Scientist: The target is an IS200/IS605 family transposase from Chloroflexota.

Target sequence: MPYYELYYHLVWSTKHRAPLLTAVIEPIIYQYMRHKAHSLEAIIHALNGIEDHVHMVVTIPPKLAVAKFIGQVKGVASTRFNKEHKEHPPFFWQTEYSAFSFDKKRLPYVIAYVNRQKEHHAQHELIPLLEKDGTEDQQQTIHEPMGIYLPNYDQWFKEMQAT

Starting minibinder sequence: MSTDEFLKPYLKEGLPEGKLIIGFDDDNYSESPEERKASLERINKIVDEYGYEYDEKTGEVRKKKQ

In silico complex, binder last:
């Protein structure tokens, strides 16, 4: 067994953040992505998101560059969806993606964060955005709702900083 | 700016040994030069706020030197 300690947290969005991943469309797109990832011999540890973006936690075989994996998974999913589901609006991804590599120690926490994406965003929708212009060194951006809704996210984040 | 919300936790003193790549999937999609320029400006601004720099050739985000 290789000392293969790196896992990837991948994030990408729909074109222009259009809310295309509806309750009807999301399972179809996710099935295409899972199928392609499996054919590339990757192991998906988590796959979740909301209407305008996707999180995937994955192990990718060393012979396949992460950029190549992402391009093939995104490309097959959108191309196949547009070919087979013309009753829906065309589905396109944004070209940009983010990939963060981490070791096995963080894996359960990243999986938990990804699996809670819908809960996290649903709670956020119930809180009106209060514009505060007092920029008086409040560091309030640090306690943005993401961390507040998911206490284990803060712990996971601290563990990510472990040297 | 969907990816911006996910960059900030990793950038905020959360890159101990991890590698953060911000790339573009050009093989399957096209975007205008203006759209790409805007994305690159946004990425550079965000990472700079946290003391990082972005290597546009590799997609890597690294701690700034000085």

Colleague: All structures and outcomes here are computed rather than measured, with each effect drawn from comparing predicted interfaces.

Scientist: What do K12V, D25Y and E31R do to the binder?

Colleague: Predicted affinity is much lower, and the binder cannot be placed reliably. K12 has no steady contact, but the changes remove loop residue D25's salt bridge to target K74 and replace E31, which hydrogen-bonds to target T95. Losing these acids may matter.

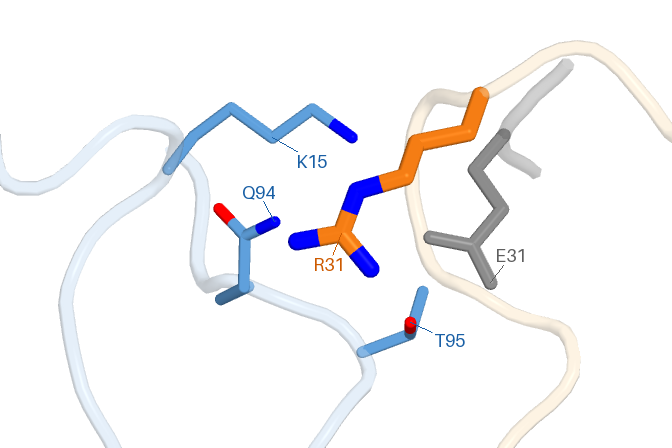
E31R near target K15, Q94 and T95, overlaid on the parent pose, with old side chains gray, new ones orange and target residues blue. Each close-up shows one of several predicted models, with close polar atoms joined by dashes; the text counts only contacts that most of the models share.

Scientist: How about F6Q, K12M, F24L and S30W?

Colleague: That is a large predicted loss, with no dependable pose. In the parent sequence, F6 in the first helix rests on target V11, H53 and H55, and strand residue F24 on target T95 and E96. Giving up both rings plausibly costs packing.

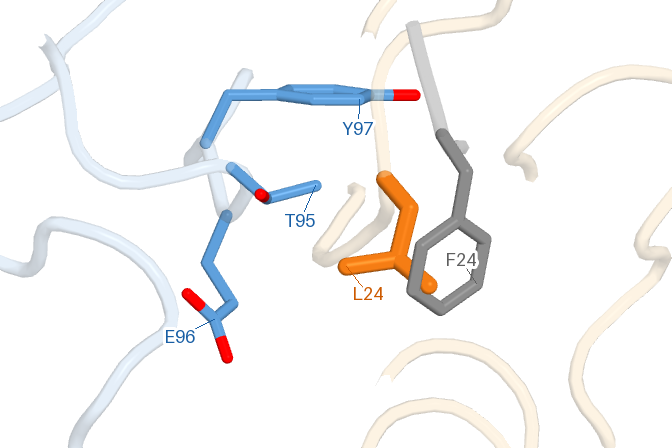
F24L with target T95, E96 and Y97.

Scientist: And F6K, K12D, I21H and E35Q?

Colleague: Predicted binding is sharply reduced, and placement is again uncertain. Lysine puts a charge where F6's ring packs, while glutamine cannot keep E35's salt bridge to target K15. Either could contribute.

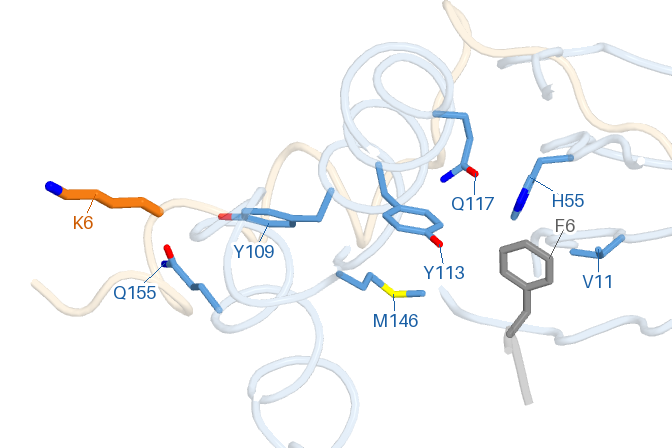
F6K overlaid on the parent pose near target V11, H55 and Y113.

Scientist: What about Y10F, L15D, E35I and R42K?

Colleague: This is expected to be a far weaker binder, without a trustworthy pose. Y10F deletes the hydroxyl that can hydrogen-bond to target H9, and L15D puts an acid where leucine covers target F100. The other changes alter salt bridges to target K15 and E96.

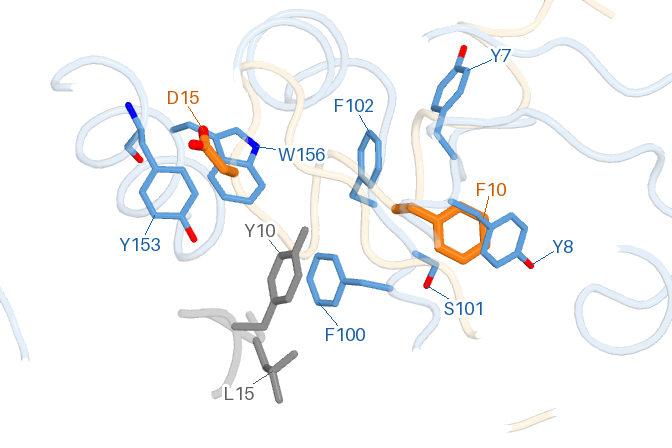
Y10F and L15D overlaid on the parent pose near target Y7, Y8 and F100.

Scientist: What happens with T3Q, P9F and E13L?

Colleague: Predicted affinity is higher, so this becomes the parent sequence. T3 only grazes the target, whereas the longer Q3 lies against target V11, W12 and E96 and hydrogen-bonds to S13 and S98. The pose shifts, and binder M1's backbone bonds to target H53 and H55. F9 and L13 make no steady contact, so Q3 is the likeliest contributor, though it isn't isolated.

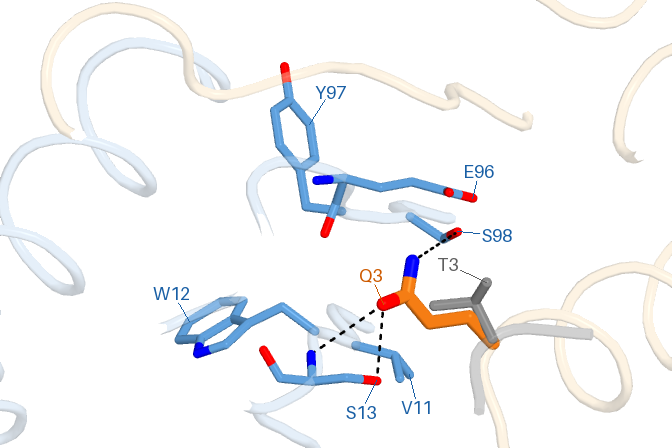
T3Q with target V11, W12, S13, E96 and S98.

Scientist: From there, what do Q3E, Y10F and F24M give?

Colleague: The predicted effect is strongly negative. E3 gains a salt bridge to target R17 but loses Q3's packing and its bond to target S98; an acid may be unwelcome near target E96. F10 cannot bond to target H9, and binder M1 loses its histidine contacts as the pose moves.

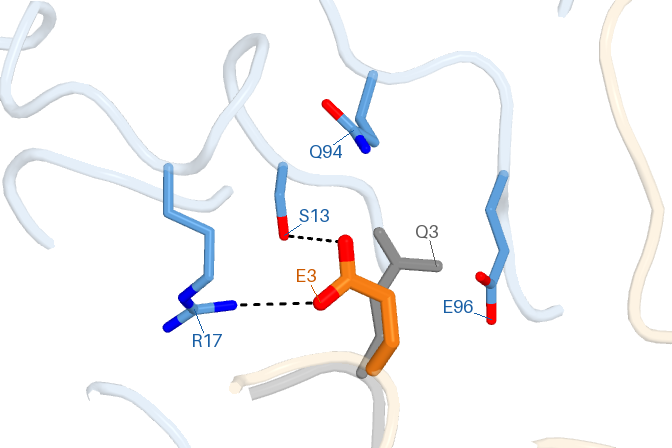
Q3E with target S13, R17 and E96, the old binder overlaid on the new pose.

Scientist: How do F6Q, K19V, D26Y and E35L compare?

Colleague: Predicted binding drops steeply, and no convincing pose emerges. The parent's F6 now sits against target H9, V11, S98, A99 and F100, a patch that polar glutamine probably fills poorly. K19V also alters a strand residue paired with target S101.

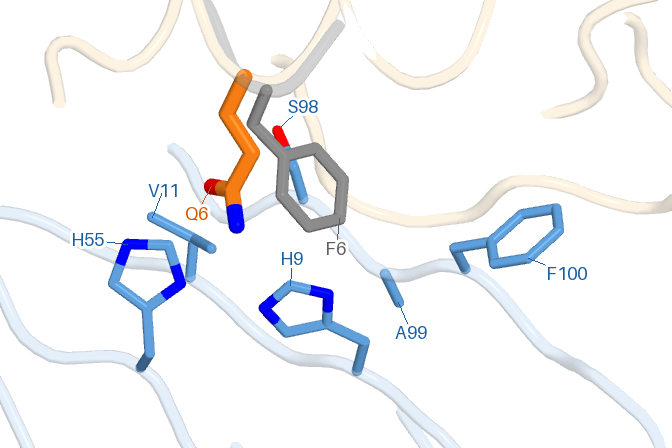
F6Q overlaid on the parent pose near target H9, V11 and F100.

Scientist: And Y10W, I22L and I43T?

Colleague: Predicted affinity is far lower. W10 keeps the bond to target H9 and also reaches V110 and M160, but L22 moves from target E96 to S98, T43 makes no steady contact, and binder M1 leaves the target histidines. The bulkier ring may displace the helix.

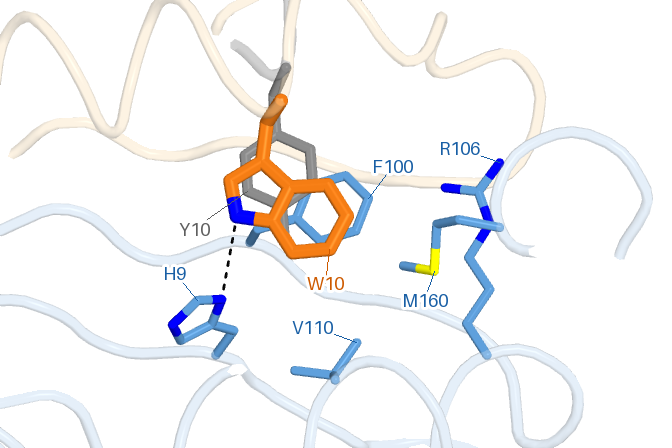
Y10W with target H9, F100, V110 and M160.

Scientist: What comes of S2N, D25N and E31D?

Colleague: Predicted binding is essentially unchanged, so the parent sequence stays. N25 trades the salt bridge to target K74 for a hydrogen bond and packs against target G71 and Y97. The shorter D31 gains a salt bridge to target K15, and N2 touches target R17. Binder Y29 leaves target K74, perhaps offsetting those additions.

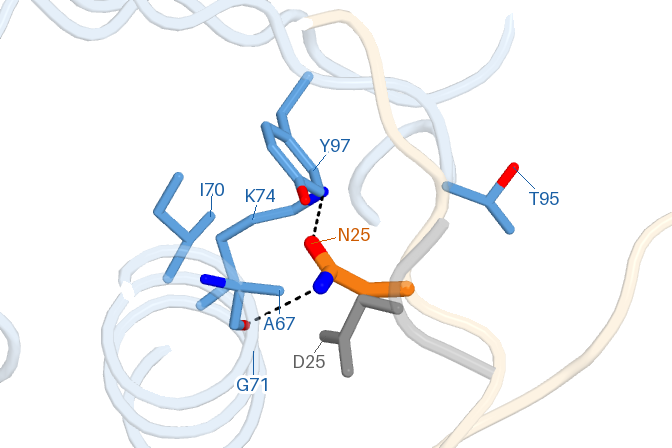
D25N with target A67, G71, K74, T95 and Y97.

Scientist: What about F6Y, F9K, G23V and S39A?

Colleague: The predicted loss is large. Y6 hydrogen-bonds to target H9 but moves off S98, A99 and F100, while binder M1 loses target H55. V23 keeps its backbone pairing with target Y97, though a side chain there may crowd the strands. K9, like F9, has no steady partner.

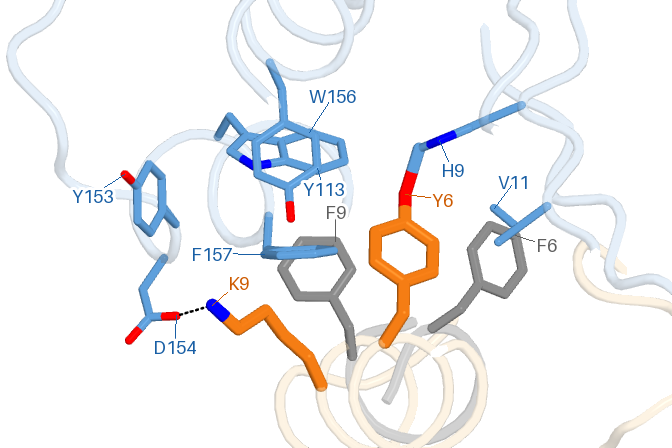
F6Y and F9K with target H9, V11, Y113 and W156.

Scientist: How does a design with F9E, I21Y and Y29N fare?

Colleague: It is expected to be a weaker binder. Y21 preserves the backbone bond to target A99, and E9 gains nothing. The clearest difference is in the loop, where small N29 loses tyrosine's contacts with target K74, S78, W93 and T95.

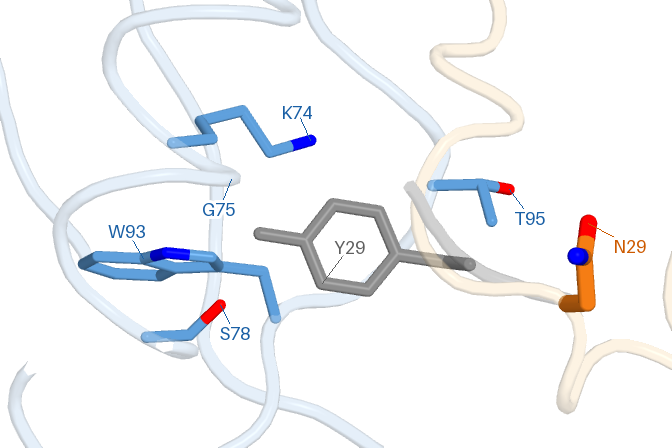
Y29N with target K74, S78, W93 and T95.

Scientist: And Q3W, F9H, G23R and Y29L?

Colleague: Predicted binding is greatly reduced. W3 retains much of Q3's packing but no longer bonds to target S13, L29 loses contact, and R23 adds bulk against target Y97. The pose shifts, bringing binder K19 near target R106, where like charges may repel.

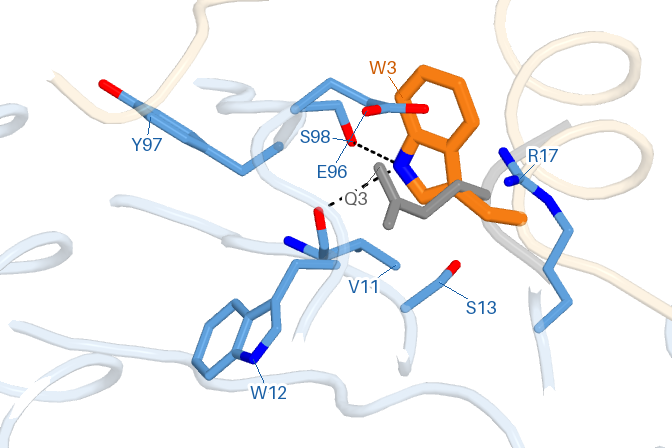
Q3W with target V11, S13, E96 and S98, the old binder overlaid on the new pose.

Scientist: What do L7I, E17N, D25N and E31D do?

Colleague: They bring a predicted gain and are carried forward as the parent sequence. N25 again hydrogen-bonds to target K74, and D31 pairs with target K15. That pair gave no gain alongside S2N, so L7I or E17N may matter, although both only brush the target. Nearby, binder P16's backbone now bonds to target R106. In this model, binder F9 and L13 also lie against the target helix bearing F157 and M160.

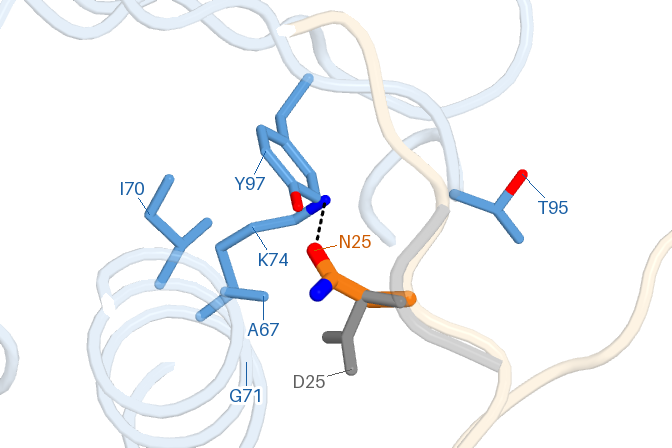
D25N with target G71, K74, T95 and Y97.

Scientist: What is the effect of F24I, D31S and R36T?

Colleague: It is predicted to be negative. I24 only skims target T95 and E96, which the phenylalanine ring covers. S31 keeps the bond to target T95 but has no charge to pair with target K15, and T36 loses a marginal contact.

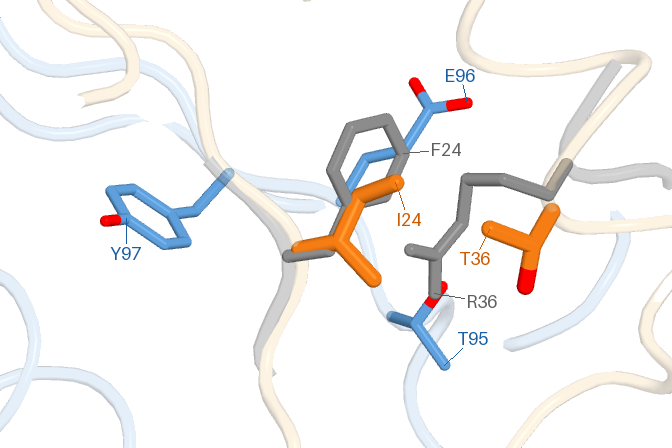
F24I and R36T with target T95, E96 and Y97.

Scientist: How about F6Y, I7Y, L15I and F24Y?

Colleague: Predicted affinity is lower. Y6 bonds to the target backbone at H9 and F100 but gives up packing on A99 and F100. Y7 bonds to target E96, while binder Q3 stops doing so. I15 and Y24 keep their partners. The new hydrogen bonds may simply not repay what they displace.

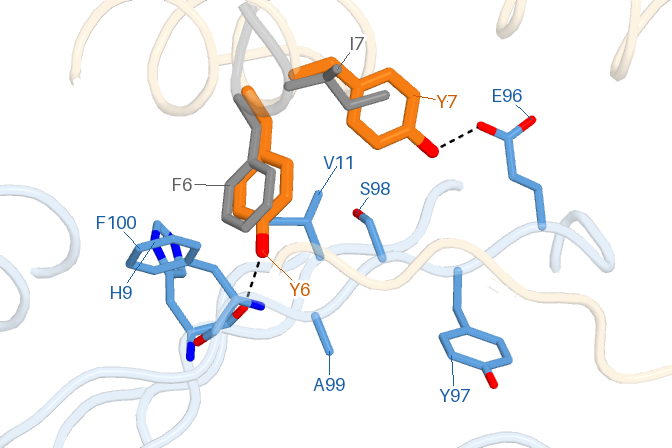
F6Y and I7Y with target H9, V11, E96, S98 and F100.

Scientist: And E5M, K19F, G23S and F24L?

Colleague: Predicted binding is reduced. M5 reaches target L130 and E131, and F19 and S23 add packing while keeping their strand pairing. However, L24 loses target T95, and binder M1, F9 and K12 lose contacts with target W156, Y153 and F157, respectively, which may outweigh the additions.

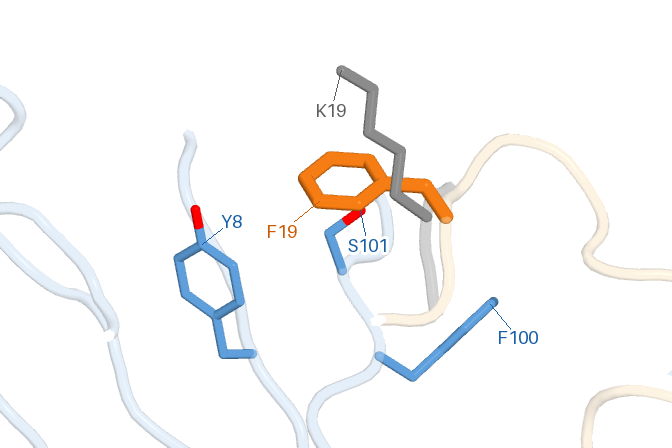
K19F with target Y8, F100 and S101.

Scientist: What about S2P, F9I and Y29E?

Colleague: Predicted affinity is about level, and the parent sequence is kept. P2 settles against target S13, R17 and H53. The smaller I9 keeps target W156 and gains Y113 but loses Y153, F157 and M160. E29 swaps target K15 and T95 for F92. These exchanges may balance, and neither original ring seems indispensable.

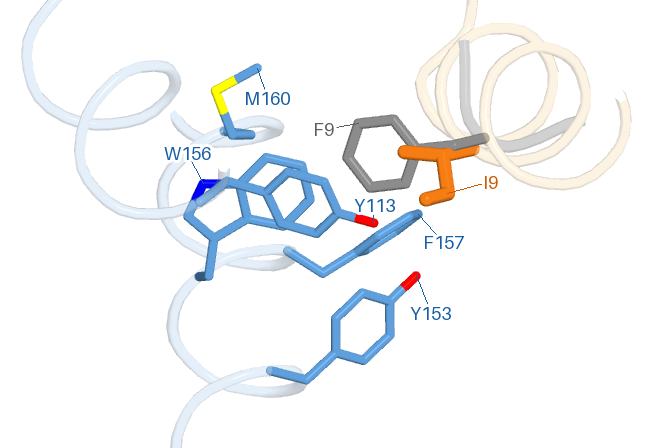
F9I with target Y113, Y153, W156, F157 and M160.

Scientist: And Q3L, K12N, Y29L and E35P?

Colleague: The result is a predicted loss. L3 retains most of the packing but cannot make glutamine's hydrogen bonds to target E96 and S98. N12 pulls back from target F157, L29 loses target K15 and T95, and proline may disturb the second helix.

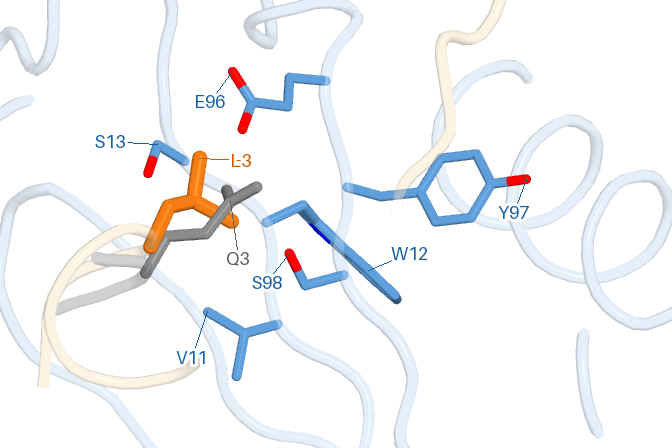
Q3L with target V11, E96, Y97 and S98.

Scientist: Which design is best overall?

Colleague: The one combining T3Q, L7I, P9F, E13L, E17N, D25N and E31D. Its modelled interface is confident, and its predicted binding is far better than at the start.

Final sequence: MSQDEFIKFYLKLGLPNGKLIIGFNDDNYSDSPEERKASLERINKIVDEYGYEYDEKTGEVRKKKQ

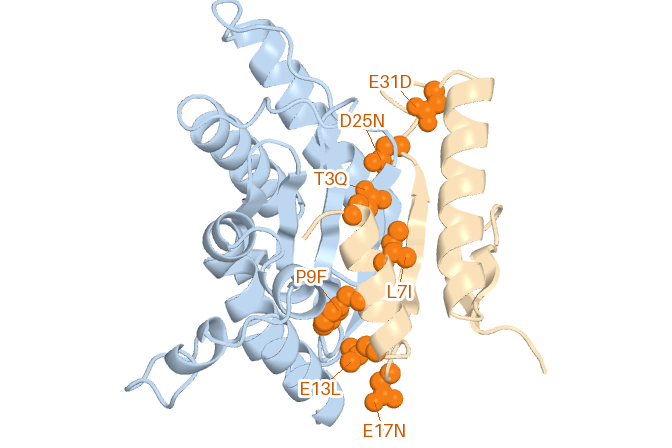
The final complex, with the target pale blue, the binder pale orange and side chains that differ from the start as orange spheres.

Scientist: What does this target want from a binder?

Colleague: Because changes come in groups, preferences at single positions are inferences. The predictions favor a binder strand, positions 19 to 25, whose backbone pairs with target T95, Y97, A99 and S101, keeping glycine at 23 and phenylalanine at 24. Beside it, they favor a helix with glutamine at 3 to bond to target E96 and S98, phenylalanine at 6 against target V11 and F100, and tyrosine at 10 to bond to target H9.

Nonpolar binder residues at 9 and 13 suit the target patch around F157 and M160, as L15 and L20 suit target F100. In the binder's loop, asparagine or aspartate at 25 meets target K74, and an acid at 31 sits by target T95 and K15, while binder R42 pairs with target E96.

The predictions argue against polar or charged replacements at binder position 6, any side chain at 23, losing the ring at 24, and extra bulk at 3 or 10, even when it adds contacts.